# A helical minibinder against a Bacillota cupin

The starting design was a 94-residue minibinder that laid its fourth helix across the strands and loops of its target, a Cupin 2 conserved barrel domain-containing protein from Bacillota. All structures and changes in binding came from computation, not experiment.

Target sequence: MTKVAEDLGVVLQGSNYTVVKKAGKKGDTVEKHNHPDVNVLFTVVKGHMEVTIAEKEVFHVVPGQILSFDGSSTISTKFIEDSEFFVTLILKKL

Starting binder: SRQRDEQILQLLEEIFRFFERAMSEGNAEAFMQFVRQMMQQNPPLGEPDVRRMLQQMLEALDKARTKRERLAARVYVEEELDFFIDYYRRRLRQ

Structure prediction before any mutation:
Amino acid sequence: MTKVAEDLGVVLQGSNYTVVKKAGKKGDTVEKHNHPDVNVLFTVVKGHMEVTIAEKEVFHVVPGQILSFDGSSTISTKFIEDSEFFVTLILKKL
Amino acid sequence: SRQRDEQILQLLEEIFRFFERAMSEGNAEAFMQFVRQMMQQNPPLGEPDVRRMLQQMLEALDKARTKRERLAARVYVEEELDFFIDYYRRRLRQ
Repeated sequence: MTKVAEDLGVVLQGSNYTVVKKAGKKGDTVEKHNHPDVNVLFTVVKGHMEVTIAEKEVFHVVPGQILSFDGSSTISTKFIEDSEFFVTLILKKL
Repeated sequence: SRQRDEQILQLLEEIFRFFERAMSEGNAEAFMQFVRQMMQQNPPLGEPDVRRMLQQMLEALDKARTKRERLAARVYVEEELDFFIDYYRRRLRQ
């Protein structure tokens, strides 16, 4: 189904993907459970996010950038600025 | 109210812990039964947005037939619970 989505929360779901829109204030932190069955696209649309993958590698993501990673990794995020972003979870191959 | 938000958060965290255990055992039916019982026994879960989310989770799990559909439903359920738990945690920090 064709849809434009901009509300927070799980905003889109299809047969092989789920898209979540999140927002938060500078200084907020979030830890996310791993999803071994998906690949993840982390897309920032406003602000500046710091993403730590597997408790080791630190990435900074700003508008116009996408971070891609295997969902089996744990992640944590920190809001460097007030930010809005999408998390797109795509099922791996059968 | 703050007290109601605390009750909702506690209940959602309990649902999430049960979800993790049920999915590790491959038992979506046990999870669905647990959610229905929690909704019946706990008036705070009647909050409109929470009730709608819980009902949508039950529908997604009930409709899933193939292995791929079940994986998609698991991802959807986990993301809904994660989003709502984060939402209430942030409300209680304010």

Along helix 4, binder Leu71, Ala72 and Val75 covered a hydrophobic patch formed by target Val38, Leu89 and Leu91. Binder Tyr76, Glu80 and Phe83 lay against the target's Leu8–Val10 loop, while binder Glu78 and Glu79 hydrogen-bonded to target His35. Farther along, binder Arg90 paired with target Asp28, and helix 1 reached target His33.

Each mutant was made from the parent sequence, meaning the best binder at that point.

## The middle of helix 4 and its surroundings

With Glu80Arg, the modelled interface deteriorated sharply. Binder Glu80 had rested against target Val10, but the mutant could not be placed reliably on the target. The charge reversal or the longer side chain may have been responsible.

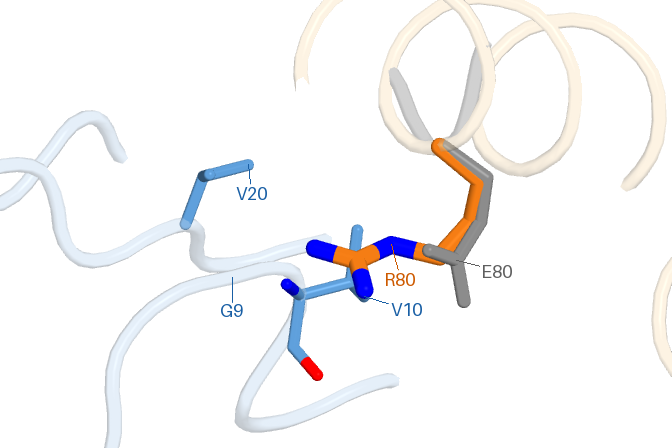
Glu80Arg laid onto the parent's pose near target Gly9, Val10 and Val20, with the old side chain gray, the new one orange and target residues blue. In every panel, a dashed line is a polar contact in that particular model; some don't hold up in repeat predictions, and the text doesn't count them.

Glu78Tyr, Glu79Asp and Asp82Pro together also caused a large deterioration, leaving no dependable binding pose. In the parent, both glutamates had bonded to target His35, and Glu79 had formed a salt bridge with target Lys32. Proline tends to break helices, although its effect could not be separated from the loss of the glutamates.

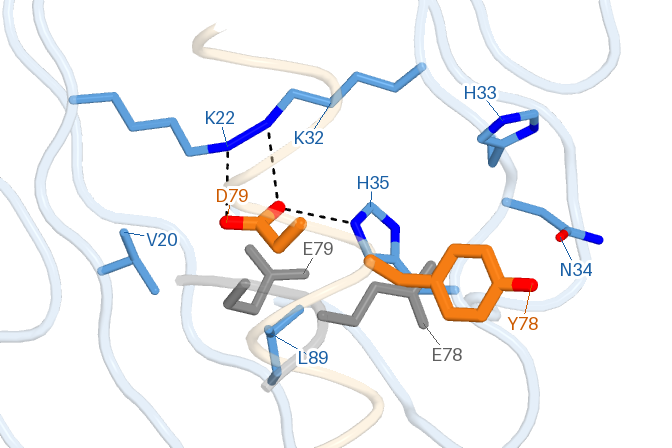
Glu79Asp and Glu78Tyr near target Lys32, His33 and His35.

The modelled interface deteriorated with Glu78Ser and Phe83Leu. The serine hydrogen-bonded to target His33 instead of His35, and the leucine left target Leu8 for Val20 and Lys22 while staying against Gly9. Binder Glu79 also lost contact with target Thr18. The smaller side chains may have fitted these loops less well.

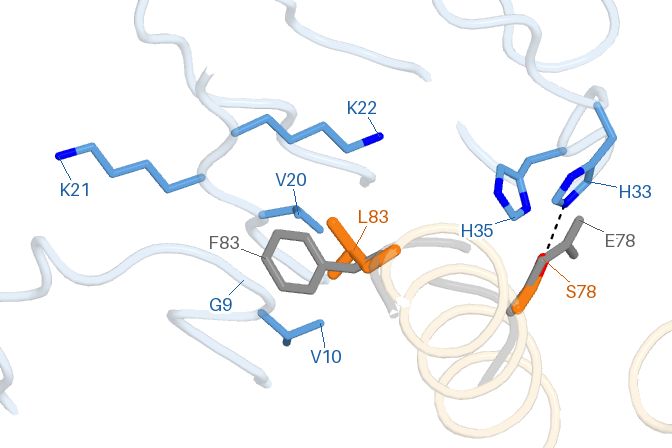
Phe83Leu and Glu78Ser with target Gly9, Val20, Lys22, His33 and His35.

Pairing Phe16Asn in helix 1 with Arg90Lys made the modelled interface deteriorate severely, and the binder's placement became uncertain. Binder Phe16 had leaned on target His33, while Arg90 had bonded to target Asp28 and the Ala23 backbone. Asparagine lacks the aromatic surface and lysine lacks arginine's branched hydrogen-bonding group, so either could have mattered.

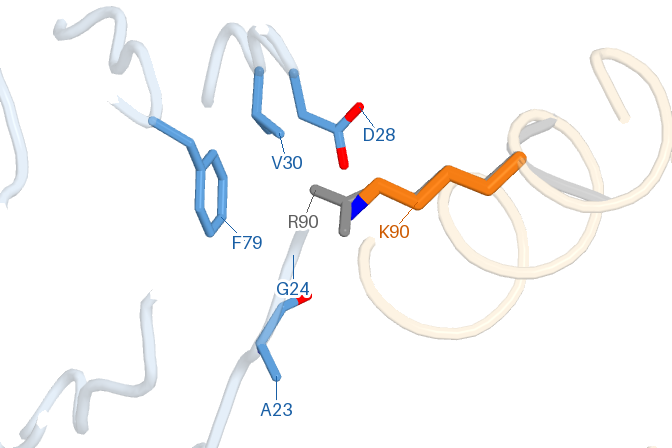
Arg90Lys laid onto the parent's pose near target Ala23, Gly24 and Asp28.

Glu79Ala with Tyr87Glu improved the modelled interface. Binder Ala79 gave up the bonds to target Lys32 and His35 and only grazed target Val10, Thr18, Val20 and Leu89. Binder Glu87 brushed target Ala23, whereas the tyrosine had made no lasting contact, and binder Arg74 gained a salt bridge to target Asp37. Removing a charge from largely nonpolar surroundings may have helped, but Glu79Ala was not tested alone. Both mutations entered the parent sequence.

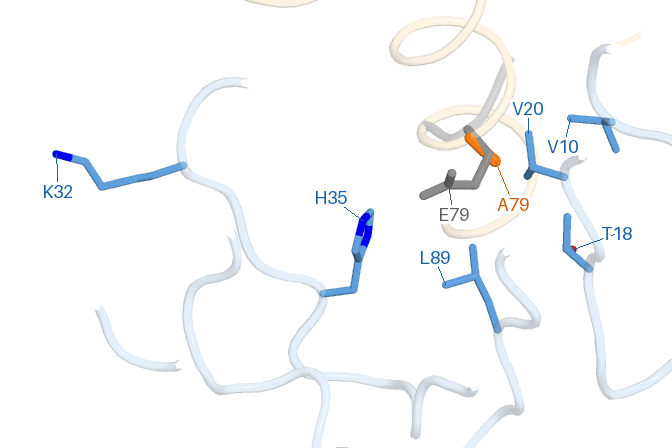
Glu79Ala among target Thr18, Val20, Lys32, His35 and Leu89.

Glu78Asp, Ala79Arg and Asp82Glu brought a steep deterioration of the modelled interface. The shorter Asp78 lost the hydrogen bond to target His35. Binder Arg79 pressed against target Thr18, Val20 and Leu89 but put its positive charge near target Lys22. These costs apparently outweighed a new salt bridge from binder Glu82 to that lysine.

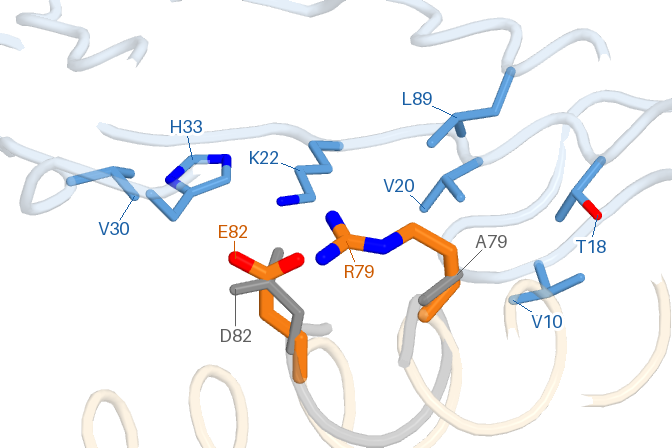
Ala79Arg and Asp82Glu near target Thr18, Val20, Lys22 and Leu89.

## The start of helix 4, near target Leu91

When Arg68Gln was combined with Ala79Val, the modelled interface deteriorated. Binder Arg68 had lain against target Leu91 and Leu94 and bonded to the Lys92 backbone, whereas glutamine bonded to the backbone of target Ser15. Valine made fuller contact than alanine with target Val10, Thr18, Val20 and Leu89, and binder Lys67 gained contact with target Leu94. Losing the arginine or crowding position 79 could explain the result.

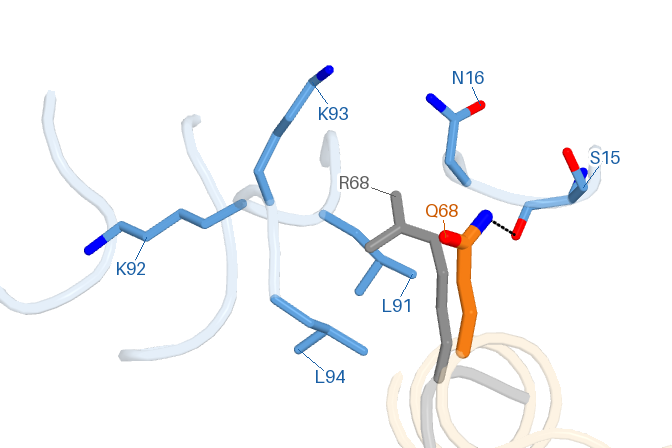
Arg68Gln with target Ser15, Leu91, Lys92 and Leu94.

Ala72Met on its own improved the modelled interface and was carried forward. Alanine had only skimmed target Gln13, Ser15 and Leu91, while methionine settled against target Asn16, Tyr17 and Leu91. Its long, flexible, nonpolar side chain probably filled spare room, more than offsetting the lost bond from binder Arg68 to the target Lys92 backbone.

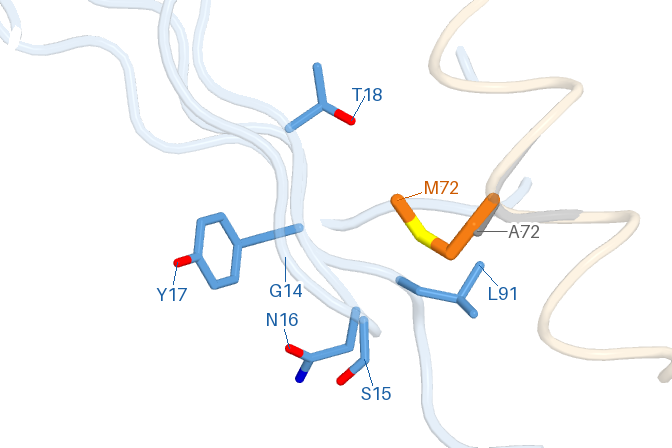
Ala72Met beside target Asn16, Tyr17 and Leu91.

## The flanks and central face of helix 4

Glu80Asn left the modelled interface essentially unchanged and was not kept. Asparagine sat against target Val10 as glutamate had, although binder Leu71 lost touch with target Leu94. A negative charge therefore seemed dispensable at position 80.

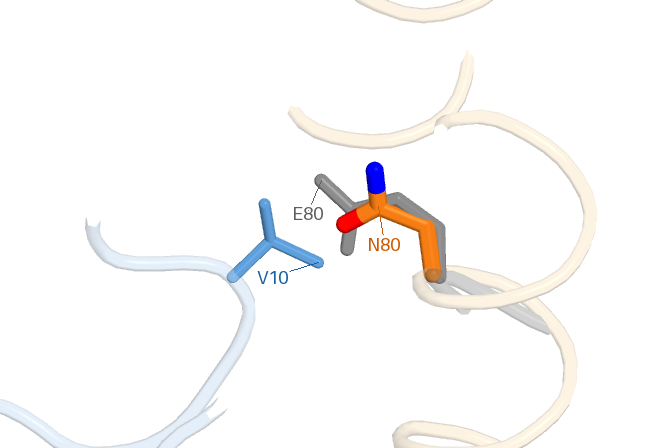
Glu80Asn next to target Val10.

The reversion Glu87Tyr made the modelled interface deteriorate. Glutamate's light touch on target Ala23 disappeared, and tyrosine found no stable partner. This suggested that Glu87 had contributed to the earlier gain alongside Ala79, though so faint a contact did not explain why.

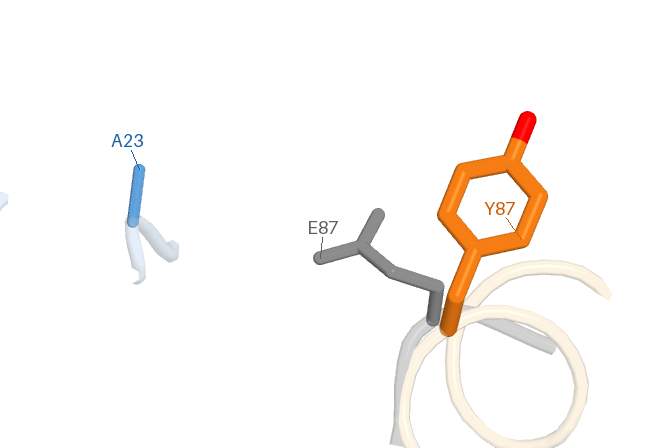
Glu87Tyr near target Ala23.

The modelled interface improved with Gln41Glu, Val77Ser and Glu78Gln, and all three joined the parent sequence. Binder position 78 traded its contacts with target His35 for a hydrogen bond to the Asn34 backbone, and binder Arg74 gained one to the backbone of target Pro36. Neither position 41, in helix 2, nor position 77 held a steady target contact before or after. A better fit to this loop was a plausible cause, but no mutation could be credited individually.

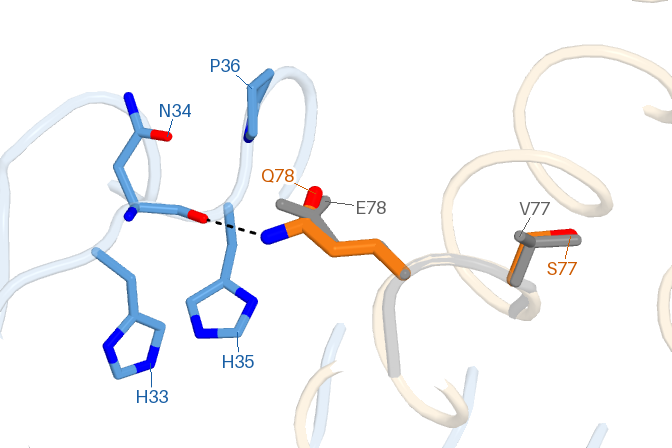
Glu78Gln and Val77Ser beside target His33, Asn34, His35 and Pro36.

Val75Leu produced a large deterioration of the modelled interface. Leucine met target Val38 and Leu89 just as valine had, and binder Met72 gained contact with target Ser15. However, binder Arg74 lost its bond to target Pro36, and binder Phe83 lost its contact with target Val20. The extra bulk may have shifted the helix on a closely fitting site.

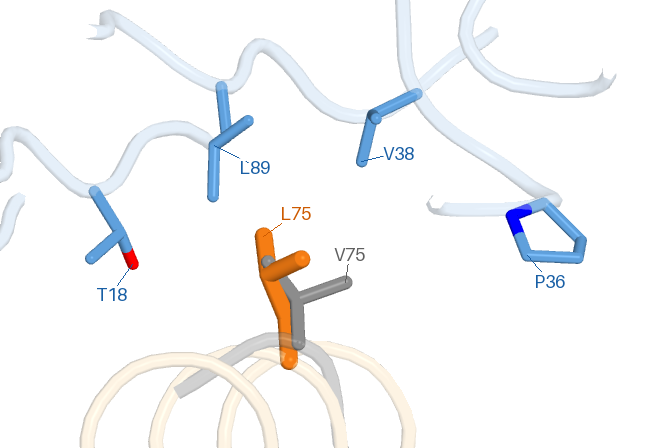
Val75Leu with target Thr18, Pro36, Val38 and Leu89.

With Glu80Tyr, the modelled interface deteriorated. Tyrosine still lay on target Val10, and binder Arg93 gained a salt bridge to target Asp28, but binder Phe83 again came away from target Val20. Taken with the arginine and asparagine mutants, this suggested that position 80 tolerated large side chains poorly.

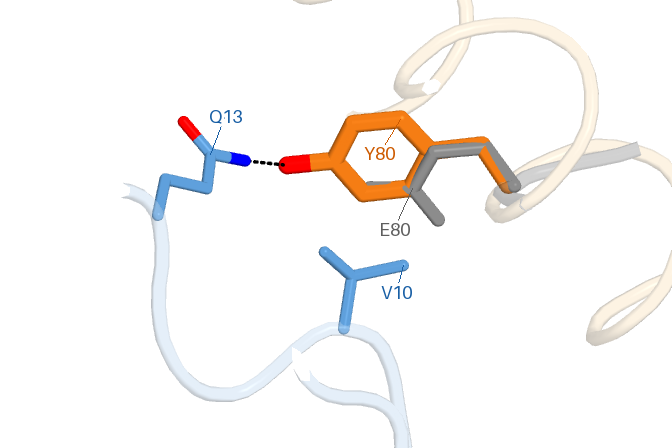
Glu80Tyr near target Val10 and Gln13.

## The ends of helix 4 and the charged edge

Combining Lys67Phe, Glu87Tyr and Arg90Val led the modelled interface to deteriorate. Binder Phe67 made closer contact with target Leu94, but Val90 lost arginine's salt bridge to target Asp28 and its contact with Gly24. Binder Arg68 and Arg74 also lost their hydrogen bonds to the target backbone. Because Glu87Tyr had been unfavorable alone, the decline could not be assigned to the missing salt bridge only.

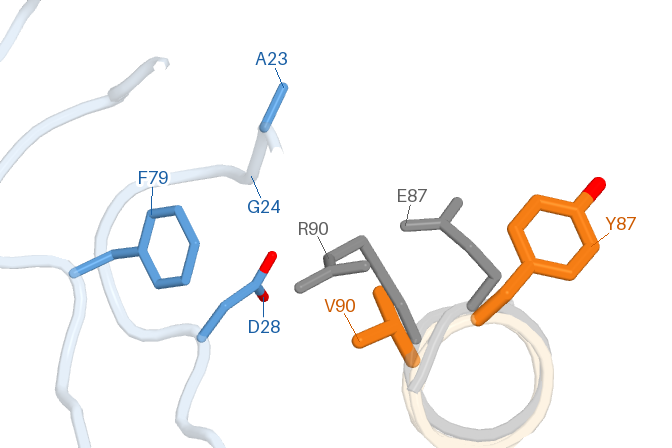
Arg90Val and Glu87Tyr near target Ala23, Gly24 and Asp28.

The modelled interface held steady with Asp82Ser, and the parent sequence was retained. Aspartate had only brushed target His33 and His35, and serine made no persistent contact. Among other shifts, binder Arg90 lost packing against target Asp28 but bonded to the Ala23 backbone, while binder Arg93 paired with target Asp28. The aspartate at position 82 appeared to contribute little.

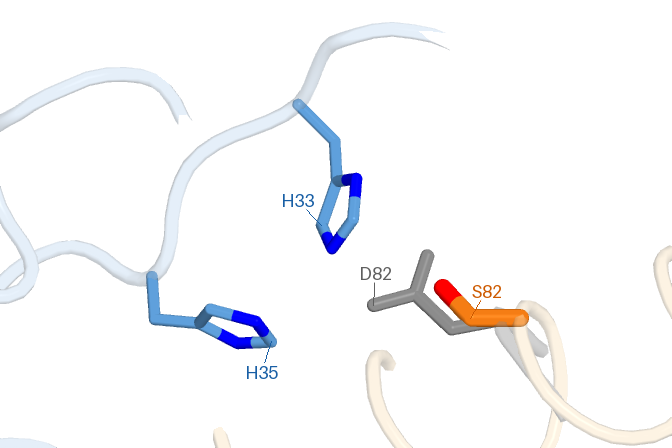
Asp82Ser beside target His33 and His35.

Under Leu71Ile, Asp86Val and Arg93Lys, the modelled interface deteriorated greatly. Isoleucine kept contact with target Leu91 and added Asp37 and Leu94. However, binder Val86 lost aspartate's salt bridge to target Lys22 and its contact with Val30, and binder Lys93 lost the bond to the target Thr29 backbone. These losses probably dominated, even though binder Asp82 took over the pairing with target Lys22.

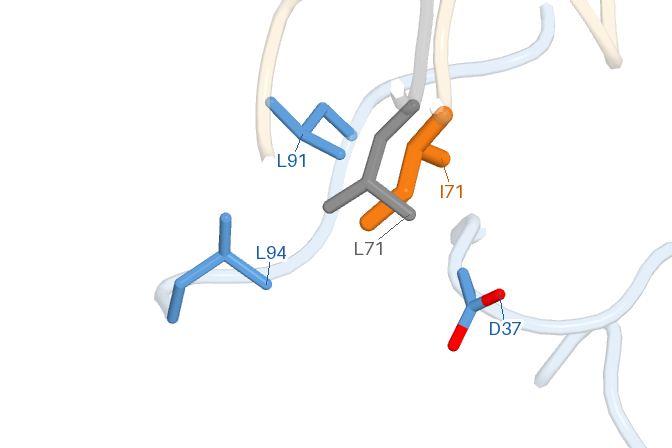
Leu71Ile with target Asp37, Leu91 and Leu94.

## The whole interface

The best design carried Gln41Glu, Ala72Met, Val77Ser, Glu78Gln, Glu79Ala and Tyr87Glu. Its interface was modelled with confidence and was greatly improved over the start.

Final binder: SRQRDEQILQLLEEIFRFFERAMSEGNAEAFMQFVRQMMQENPPLGEPDVRRMLQQMLEALDKARTKRERLMARVYSQAELDFFIDEYRRRLRQ

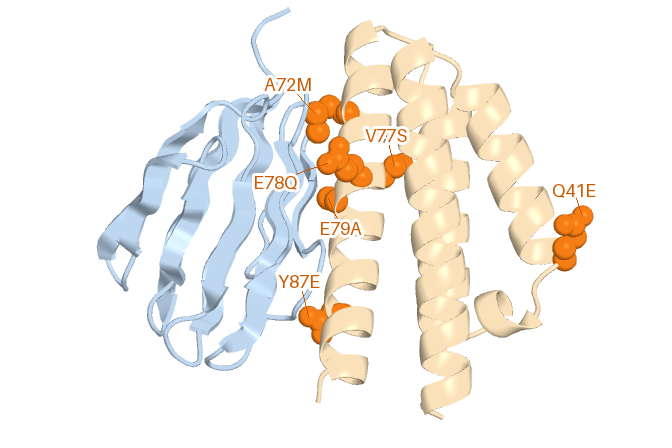
The final complex, with the target pale blue, the binder pale orange and side chains that differ from the start as orange spheres.

The predictions favored a helix whose nonpolar side chains were sized to the target surface. On the binder, that meant a long methionine at 72 beside Leu71, a compact valine at 75, and aromatic Tyr76 and Phe83 along the target's Leu8–Val10 loop, although Tyr76 was never varied. Position 80 accepted glutamate or asparagine, and position 87 preferred glutamate to tyrosine. Neutral, polar Gln78 and small Ala79 were favored only as parts of combined mutants.

Charged binder residues framed this face in the favored model. Arg68 and Arg93 bonded to target backbone, Arg74, Arg89 and Arg90 paired with target Asp37, Glu31 and Asp28 respectively, and binder Asp86 paired with target Lys22.

The predictions argued most directly against leucine at binder position 75 and arginine or tyrosine at 80. Combined mutants also cautioned against proline within helix 4, a positive charge at 79 near target Lys22, and removal of the polar anchors toward either end of the helix.